Target: the antiterminator LoaP from Eubacteriales.

Target sequence: MWYVIWTTTGCEQKLGHWIRDYVPAEYYDDCFVPLIDQNKKVNGVWKTVHKTLFPGYMFVNTDSDRIESFAERIRHSDQFAVVLSTDDVFTPVNVEEVFLIENAYENNGILGSSIGVIEGDKVKILSGPLIGKEGLIRSINRHKRTALIELNMFGRTSDIKIGLEIISKN

Starting minibinder sequence: DFVFPGPMREIVFKSVVKEARRRVRGKSAALPLLRRLEELKANWENATDEDYREFQETAAKLNKAIRAA

Predicted starting complex, target first:
Amino acid sequence: MWYVIWTTTGCEQKLGHWIRDYVPAEYYDDCFVPLIDQNKKVNGVWKTVHKTLFPGYMFVNTDSDRIESFAERIRHSDQFAVVLSTDDVFTPVNVEEVFLIENAYENNGILGSSIGVIEGDKVKILSGPLIGKEGLIRSINRHKRTALIELNMFGRTSDIKIGLEIISKN
Amino acid sequence: DFVFPGPMREIVFKSVVKEARRRVRGKSAALPLLRRLEELKANWENATDEDYREFQETAAKLNKAIRAA
């Protein structure tokens, strides 16, 4: 399962190094800071820019048997860090939205852009993290090559902006 | 250009204040900082981006005060 660690924006990598140095490896399988891969036009040339997907957040892969030991250990970090909980229970990322974290993790920590087509009034994703997730797309900005997608994290609905290039519209 | 999703602000405010209360016990130098975190949490529904930045900064200061004690 993936659990959520809050820290201050800009401290994510420093906290990541501290965790690898001071948290026993048996308390978790891995911990990382998801980045997002966005295409931007700079001086007339398209280039990829990596940004923190969720500023101030890290994600730890562990289980319900180990998360309390992990959380107890990070309380001693040089950076203020908290494993997020609801009603005194460490709550993992919802299974409906965990695909973003898993796709980023499997791609060296970077959530890439998707590629799709518009057929009539429908979007079909051909490749990337949004494949099979067309129903989460609230809107598309073809000019900026982004999509606004709906997430349900910790029982609450939120929108995030993710890379999507529409290569054809019929 | 990503903006932190609003619903996670509630969970963050609650989780951070709970942990801060636990860690401040017996450390009077951190009490004013804890009090400010609680004030910001109490208004989480109307928290601006600036309020959230102050919340983050206050948590960092609190951690420093706790570790110095």
């Amino acid at each position: 399962m993936w659990y959520v660690i809050w820290t201050t924006t800009g401290c994510e990598q420093k906290l990541g190094h501290w965790i690898r140095d001071y948290v026993p490896a048996e308390y978790y399988d891995d911990c990382f800071v998801p980045l997002i891969d966005q295409n931007k036009k700079v001086n007339g040339v398209w280039k990829t820019v990596h940004k923190t997907l969720f500023p101030g957040y890290m994600f730890v892969n562990t289980d319900s048997d180990r998360i309390e030991s992990f959380a107890e250990r990070i309380r001693h970090s040089d950076q203020f860090a908290v494993v997020l909980s609801t009603d005194d229970v460490f709550t993992p990322v919802n299974v409906e939205e965990v695909f973003l974290i898993e796709n980023a993790y499997e791609n060296n920590g970077i959530l890439g852009s998707s590629i799709g087509v518009i057929e009539g009034d429908k979007v079909k994703i051909l490749s990337g993290p949004l494949i099979g997730k067309e129903g989460l797309i609230r809107s598309i900005n073809r000019h900026k090559r982004t999509a606004l997608i709906e997430l349900n994290m910790f029982g609450r609905t939120s929108d995030i902006k993710i890379g999507l290039e529409i290569i054809s519209k019929n | 250009d990503f903006v932190f999703p609003g619903p996670m602000r509630e969970i963050v405010f609650k989780s951070v204040v709970k942990e801060a209360r636990r860690r401040v016990r017996g450390k009077s130098a951190a009490l004013p900082l804890l009090r400010r975190l609680e004030e910001l949490k109490a208004n989480w529904e109307n928290a601006t981006d600036e309020d959230y930045r102050e919340f983050q900064e206050t948590a960092a200061k609190l951690n420093k005060a706790i570790r110095a004690a």

Every structure and binding outcome described here was computed, not measured.

## Step 1: Ala60

The binder's alanine 60, which only grazed the target's Thr8 from helix 3, was mutated to arginine. The modelled interface was essentially unchanged. The longer side chain made no firmer contact, and the starting design remained the parent, the design on which the next step was built.

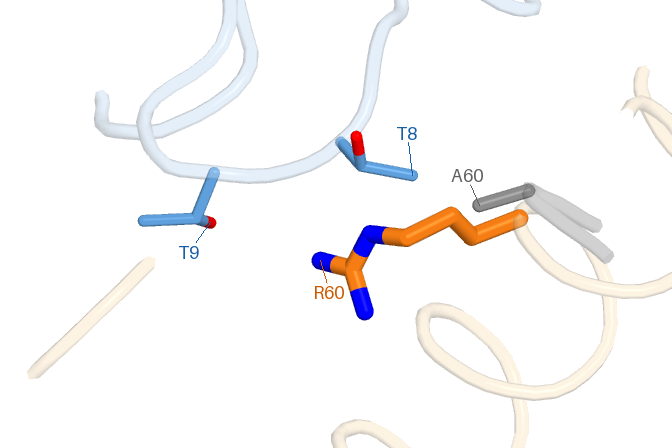
Alanine 60 (gray) to arginine (orange), with the target's Thr8 and Thr9 in blue. In every panel, a dashed line is a polar contact in that particular model; a bond that most other predictions lack is treated as absent in the text.

## Step 2: Asp1, Ile11 and Val16

This step combined aspartate 1 to glycine with two helix 1 mutations, isoleucine 11 to valine and valine 16 to leucine. On the target, Asp1 had paired with Lys51, Ile11 had touched Leu84 and Phe154, and Val16 had rested against Trp6 and Phe80.

The modelled interface deteriorated sharply, and the parent was kept. Leu16 additionally reached the target's Val82, but the Lys51 salt bridge and position 11's contact with Phe154 disappeared. Those losses, or crowding by leucine, could have been responsible.

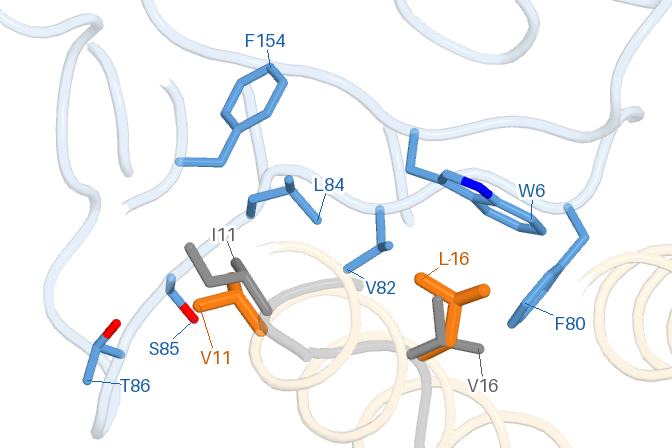
Valine 16 to leucine and isoleucine 11 to valine, near the target's Trp6, Phe80, Val82, Leu84 and Phe154.

## Step 3: Ser15

Serine 15 in helix 1 was mutated to threonine. It had lain against the target's Leu84 and hydrogen-bonded to the Ser85 backbone. The modelled interface improved, and this design became the parent. Thr15 kept both contacts and also reached the target's Val82, so its extra methyl group probably added hydrophobic packing while the hydroxyl held its bond.

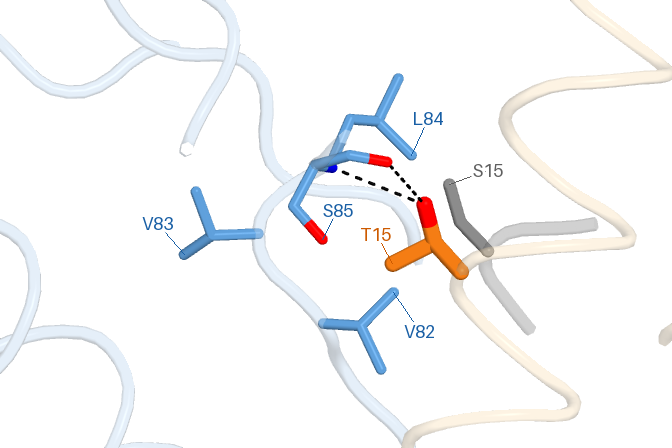
Serine 15 to threonine, beside the target's Val82, Leu84 and Ser85.

## Step 4: Pro7, Arg23 and Glu54

The mutations were proline 7 to serine, arginine 23 to glutamine and glutamate 54 to aspartate. In helix 1, Pro7 had touched the target's Arg156, while Arg23 had lain against its Arg75 and hydrogen-bonded to its Ala81 backbone. Glu54 in helix 3 had no stable target contact.

A large deterioration of the modelled interface followed, and the set was dropped. Ser7 still met Arg156, but Gln23 lost the backbone bond and only skimmed Arg75, making it a plausible cause.

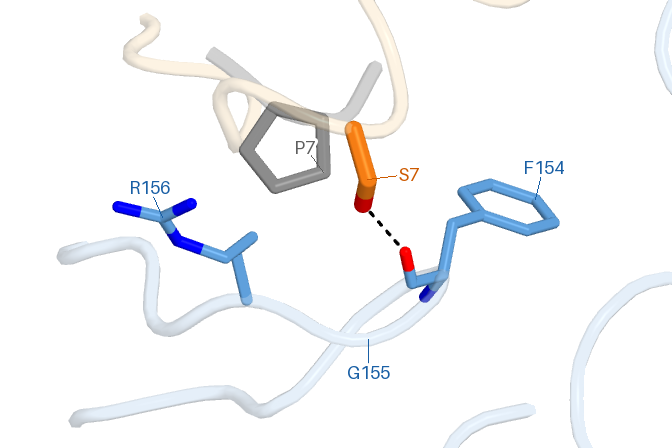
Proline 7 to serine, with the target's Phe154, Gly155 and Arg156.

## Step 5: Val3

Valine 3, in the binder's N-terminal loop and without lasting target contact, was mutated to serine. The modelled interface held steady, and the parent stayed. Serine found no partner either, which likely explained the indifference.

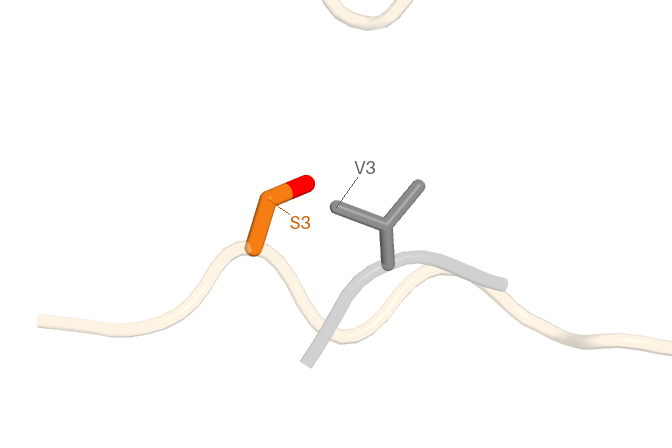
Valine 3 to serine, with no target residue near enough to show.

## Step 6: Met8, Arg23 and Trp44

Methionine 8 to leucine came with arginine 23 to glutamine and tryptophan 44 to tyrosine. Met8 in helix 1 had nestled against the target's Tyr57, Met153 and Phe154, and Arg23 had engaged its Arg75 and Ala81. The binder's Trp44, in a loop, had no regular partner.

The modelled interface deteriorated, so none was retained. Leu8 kept only Phe154, and Gln23 merely brushed the target's Arg75 and Phe80. Both side chains may have lacked reach, though their effects were not separated.

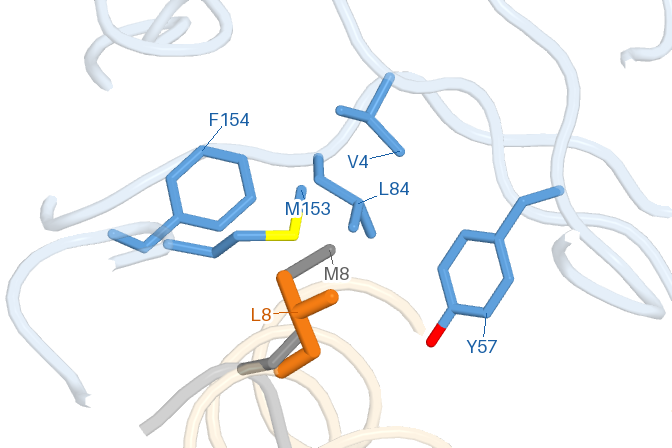
Methionine 8 to leucine, among the target's Tyr57, Leu84, Met153 and Phe154.

## Step 7: Pro7

Proline 7, which touched the target's Arg156, was mutated to serine alone. This left the modelled interface much as it was, and the parent in place. Ser7 only grazed the target's Gly155, suggesting that the proline's contact was dispensable and that this mutation alone did not explain step 4.

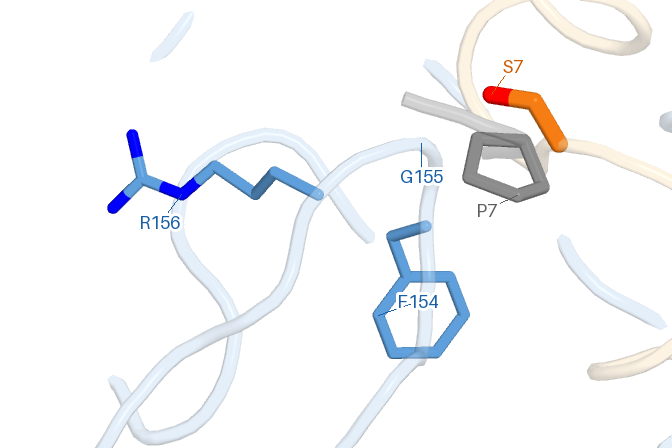
Proline 7 to serine, near the target's Gly155 and Arg156.

## Step 8: Met8, Val16 and Asn63

This step made three mutations: methionine 8 to proline, valine 16 to glutamate and asparagine 63 to aspartate. Met8 had covered the target's Tyr57, Met153 and Phe154, and Val16 its Trp6 and Phe80. From helix 3, Asn63 had touched Phe80 and hydrogen-bonded to the target's backbone at Ser77 and Asp78.

The modelled interface deteriorated severely, and the variant was discarded. The binder could not be placed reliably, so any explanation rested on chemistry. Proline can distort a helix, glutamate is costly to bury against aromatic rings, and aspartate cannot donate asparagine's hydrogen bonds.

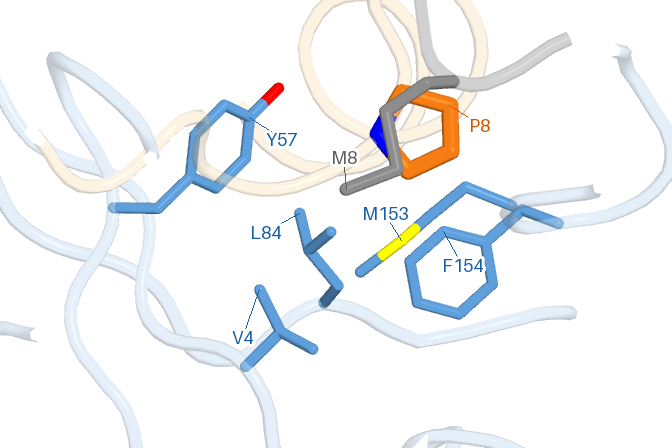
Methionine 8 to proline, overlaid on the parent's pose beside the target's Tyr57, Met153 and Phe154.

## Step 9: Pro5

The binder's proline 5, a loop residue resting on the target's Ser158, was mutated to glutamine. There was no clear change in the modelled interface, and the parent stood. Gln5 had no stable partner, although the binder's Val3 now reached the target's Ile160, perhaps compensating.

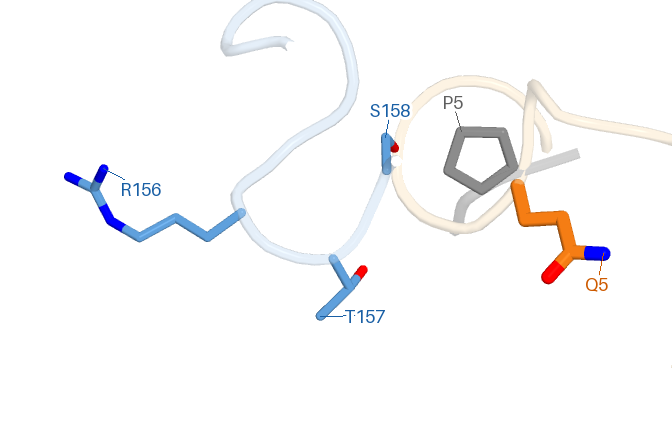
Proline 5 to glutamine, with the target's Arg156, Thr157 and Ser158.

## Step 10: Arg23

Arginine 23, which lay against the target's Arg75 despite their like charges and bonded to its Ala81 backbone, was mutated to glutamine alone. The modelled interface deteriorated greatly, so arginine stayed.

Gln23 barely reached Arg75, and the binder's Arg67 lost its salt bridge to the target's Asp78 and its bond to the His76 backbone. Arginine's length and hydrogen bonding apparently outweighed any repulsion. This mutation alone could account for step 4, though the contacts did not explain why step 6 suffered less.

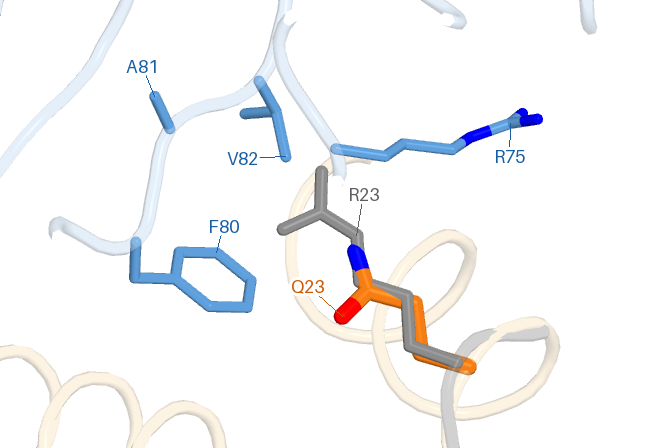
Arginine 23 to glutamine, beside the target's Arg75, Phe80 and Ala81.

## Step 11: Phe2, Gly6 and Arg23

Phenylalanine 2 to asparagine, glycine 6 to lysine and arginine 23 to leucine were tried together. In the binder's N-terminal loop, Phe2 had contacted the target's Phe54, Pro55 and Ile160, and Gly6 had skimmed its Arg156. Arg23 had held Arg75 and Ala81.

The modelled interface deteriorated, leaving the parent unchanged. Asn2 moved to the target's Lys161, and Lys6 found no partner. Leu23 touched Arg75 and Phe80 but had no side-chain donor for a hydrogen bond. Losing that bond or the aromatic packing may have mattered.

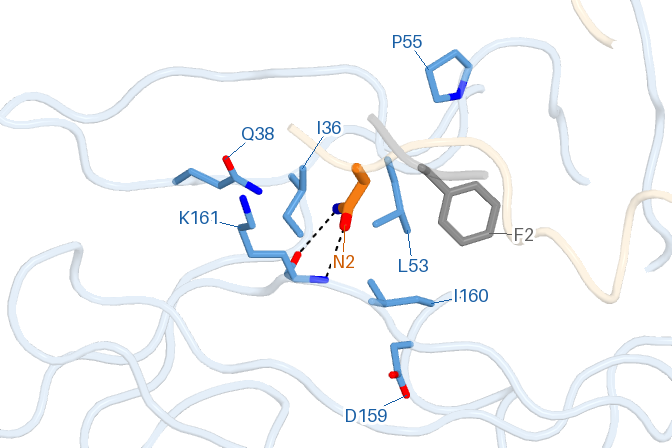
Phenylalanine 2 to asparagine, near the target's Pro55, Ile160 and Lys161.

## Step 12: Pro5, Gln56 and Ala59

Proline 5 to glutamine was combined with two helix 3 mutations, glutamine 56 to aspartate and alanine 59 to valine. Pro5 had touched the target's Ser158. Gln56 had leaned on its Trp6 and hydrogen-bonded to Thr9, and Ala59 had met Trp6 and Phe80.

The modelled interface improved, and all three passed into the new parent. Asp56 touched the target's Thr8 and bonded to both the side chain and backbone of Thr9. Val59 added Thr8 to its aromatic contacts, and the Gln5 backbone bonded to that of the target's Gly155. Since Gln5 alone had been neutral, a closer fit of helix 3 seemed the likelier cause, but no single mutation could be credited.

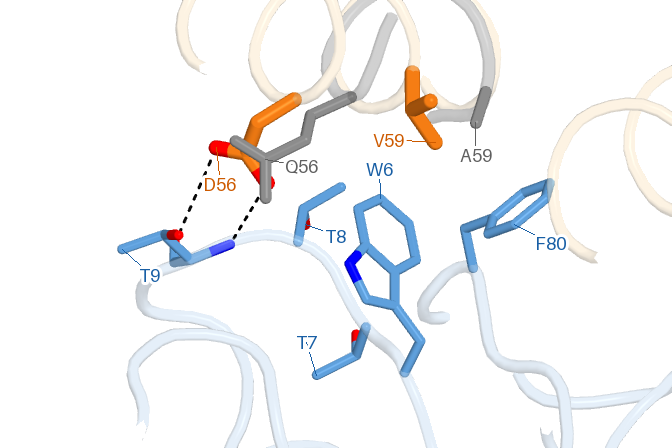
Glutamine 56 to aspartate and alanine 59 to valine, with the target's Trp6, Thr8, Thr9 and Phe80.

## Step 13: Thr15

Threonine 15, which contacted the target's Val82, Leu84 and Ser85 backbone, was mutated to glutamate. The modelled interface stayed about level, and threonine was retained. Glu15 gave up the packing but hydrogen-bonded to Ser85, while the binder's Arg23 gained a bond to the target's Ser77. These polar contacts may have offset the loss.

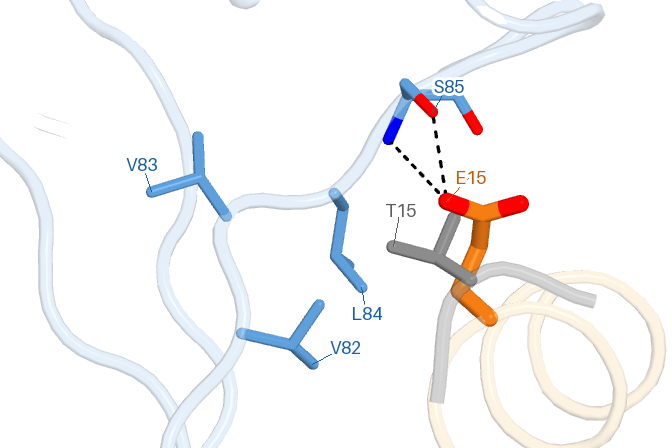
Threonine 15 to glutamate, alongside the target's Val82, Leu84 and Ser85.

## Step 14: Ala20

Alanine 20 in helix 1, sitting against the target's Phe80, was mutated to tyrosine. The modelled interface deteriorated steeply, and the mutation was dropped. Tyr20 still touched Phe80, but the binder's Ala60 left the target's Thr8, and its Arg23 came near the like charge of Arg75. The bulky ring may have displaced its neighbours.

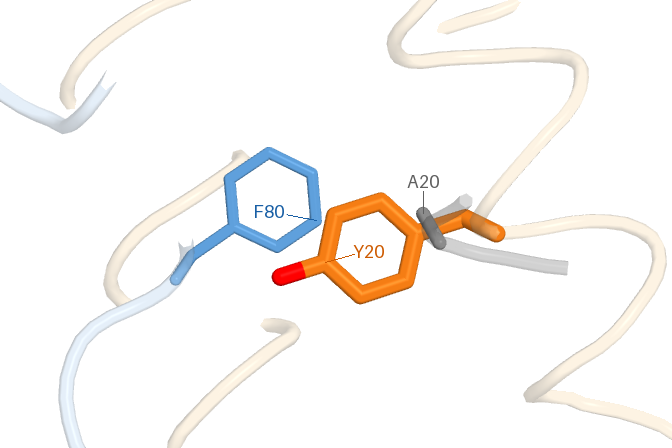
Alanine 20 to tyrosine, next to the target's Phe80.

## Step 15: Ala20

The same alanine 20, against the target's Phe80, was mutated to arginine. The modelled interface again deteriorated heavily, and alanine stayed. No dependable binding position emerged. Together with tyrosine, this suggested too little room for a large side chain.

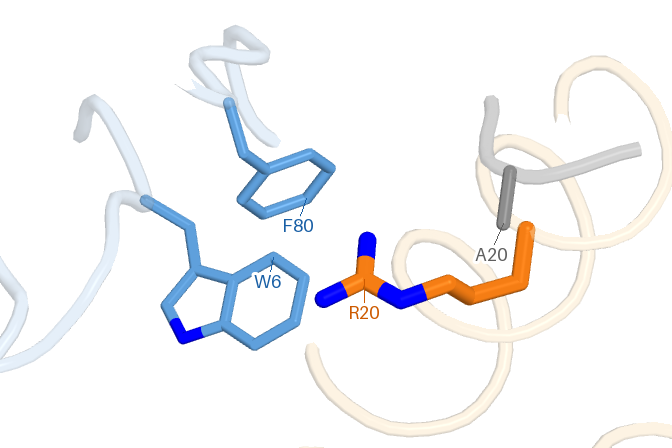
Alanine 20 to arginine, with the target's Trp6 and Phe80.

## Step 16: Val3, Pro7 and Leu33

The mutations were valine 3 to serine, proline 7 to serine and leucine 33 to tyrosine. Val3 had brushed the target's Gly155 and Arg156, and Pro7 its Asn152. Leu33 in helix 2 had no lasting target contact.

The modelled interface was comparable to the parent's, and the parent was kept. Ser3 hydrogen-bonded to the target's Asp159 backbone and Ser7 to its Arg156 and Ser158, while Tyr33 remained uninvolved. The new bonds may simply have replaced bonds to water.

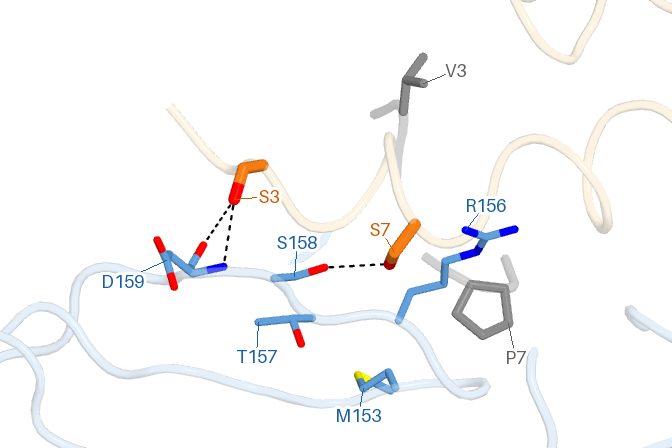
Proline 7 to serine and valine 3 to serine, with the parent overlaid on the new pose near the target's Arg156, Ser158 and Asp159.

## What the predictions favor

The best design carried serine 15 to threonine, proline 5 to glutamine, glutamine 56 to aspartate and alanine 59 to valine. Its modelled interface was confidently predicted and greatly improved over the start.

Final sequence: DFVFQGPMREIVFKTVVKEARRRVRGKSAALPLLRRLEELKANWENATDEDYREFDETVAKLNKAIRAA

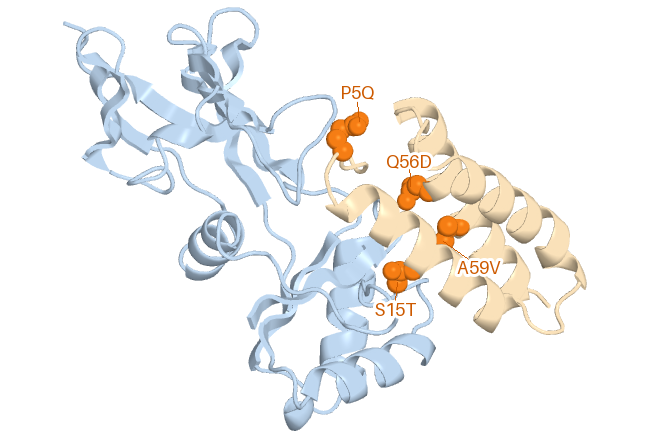
The final complex, with the target pale blue, the binder pale orange and the mutated side chains as orange spheres.

The predictions favor hydrophobic side chains along binder helix 1: Met8, Ile11, Val12 and Val16 together cover the target's Trp6, Tyr57, Phe80 and Leu84, though none was mutated alone. Position 15 suits a hydrogen-bonding partner for the target's Ser85, with threonine ahead of serine and glutamate comparable to threonine. Position 20 favors a small residue, and position 23 an arginine that reaches the target's backbone. On helix 3, the favored combination puts Asp56 against the target's Thr9 and Val59 against its Trp6, Thr8 and Phe80, with Asn63 bonding to its Asp78 backbone.

The predictions most clearly disfavor bulk at binder position 20 and glutamine at 23. Combinations that replaced Met8, Val16 or Phe2 also fared poorly, whereas the mutations tried at positions 3, 5, 7 and 60 made little difference on their own.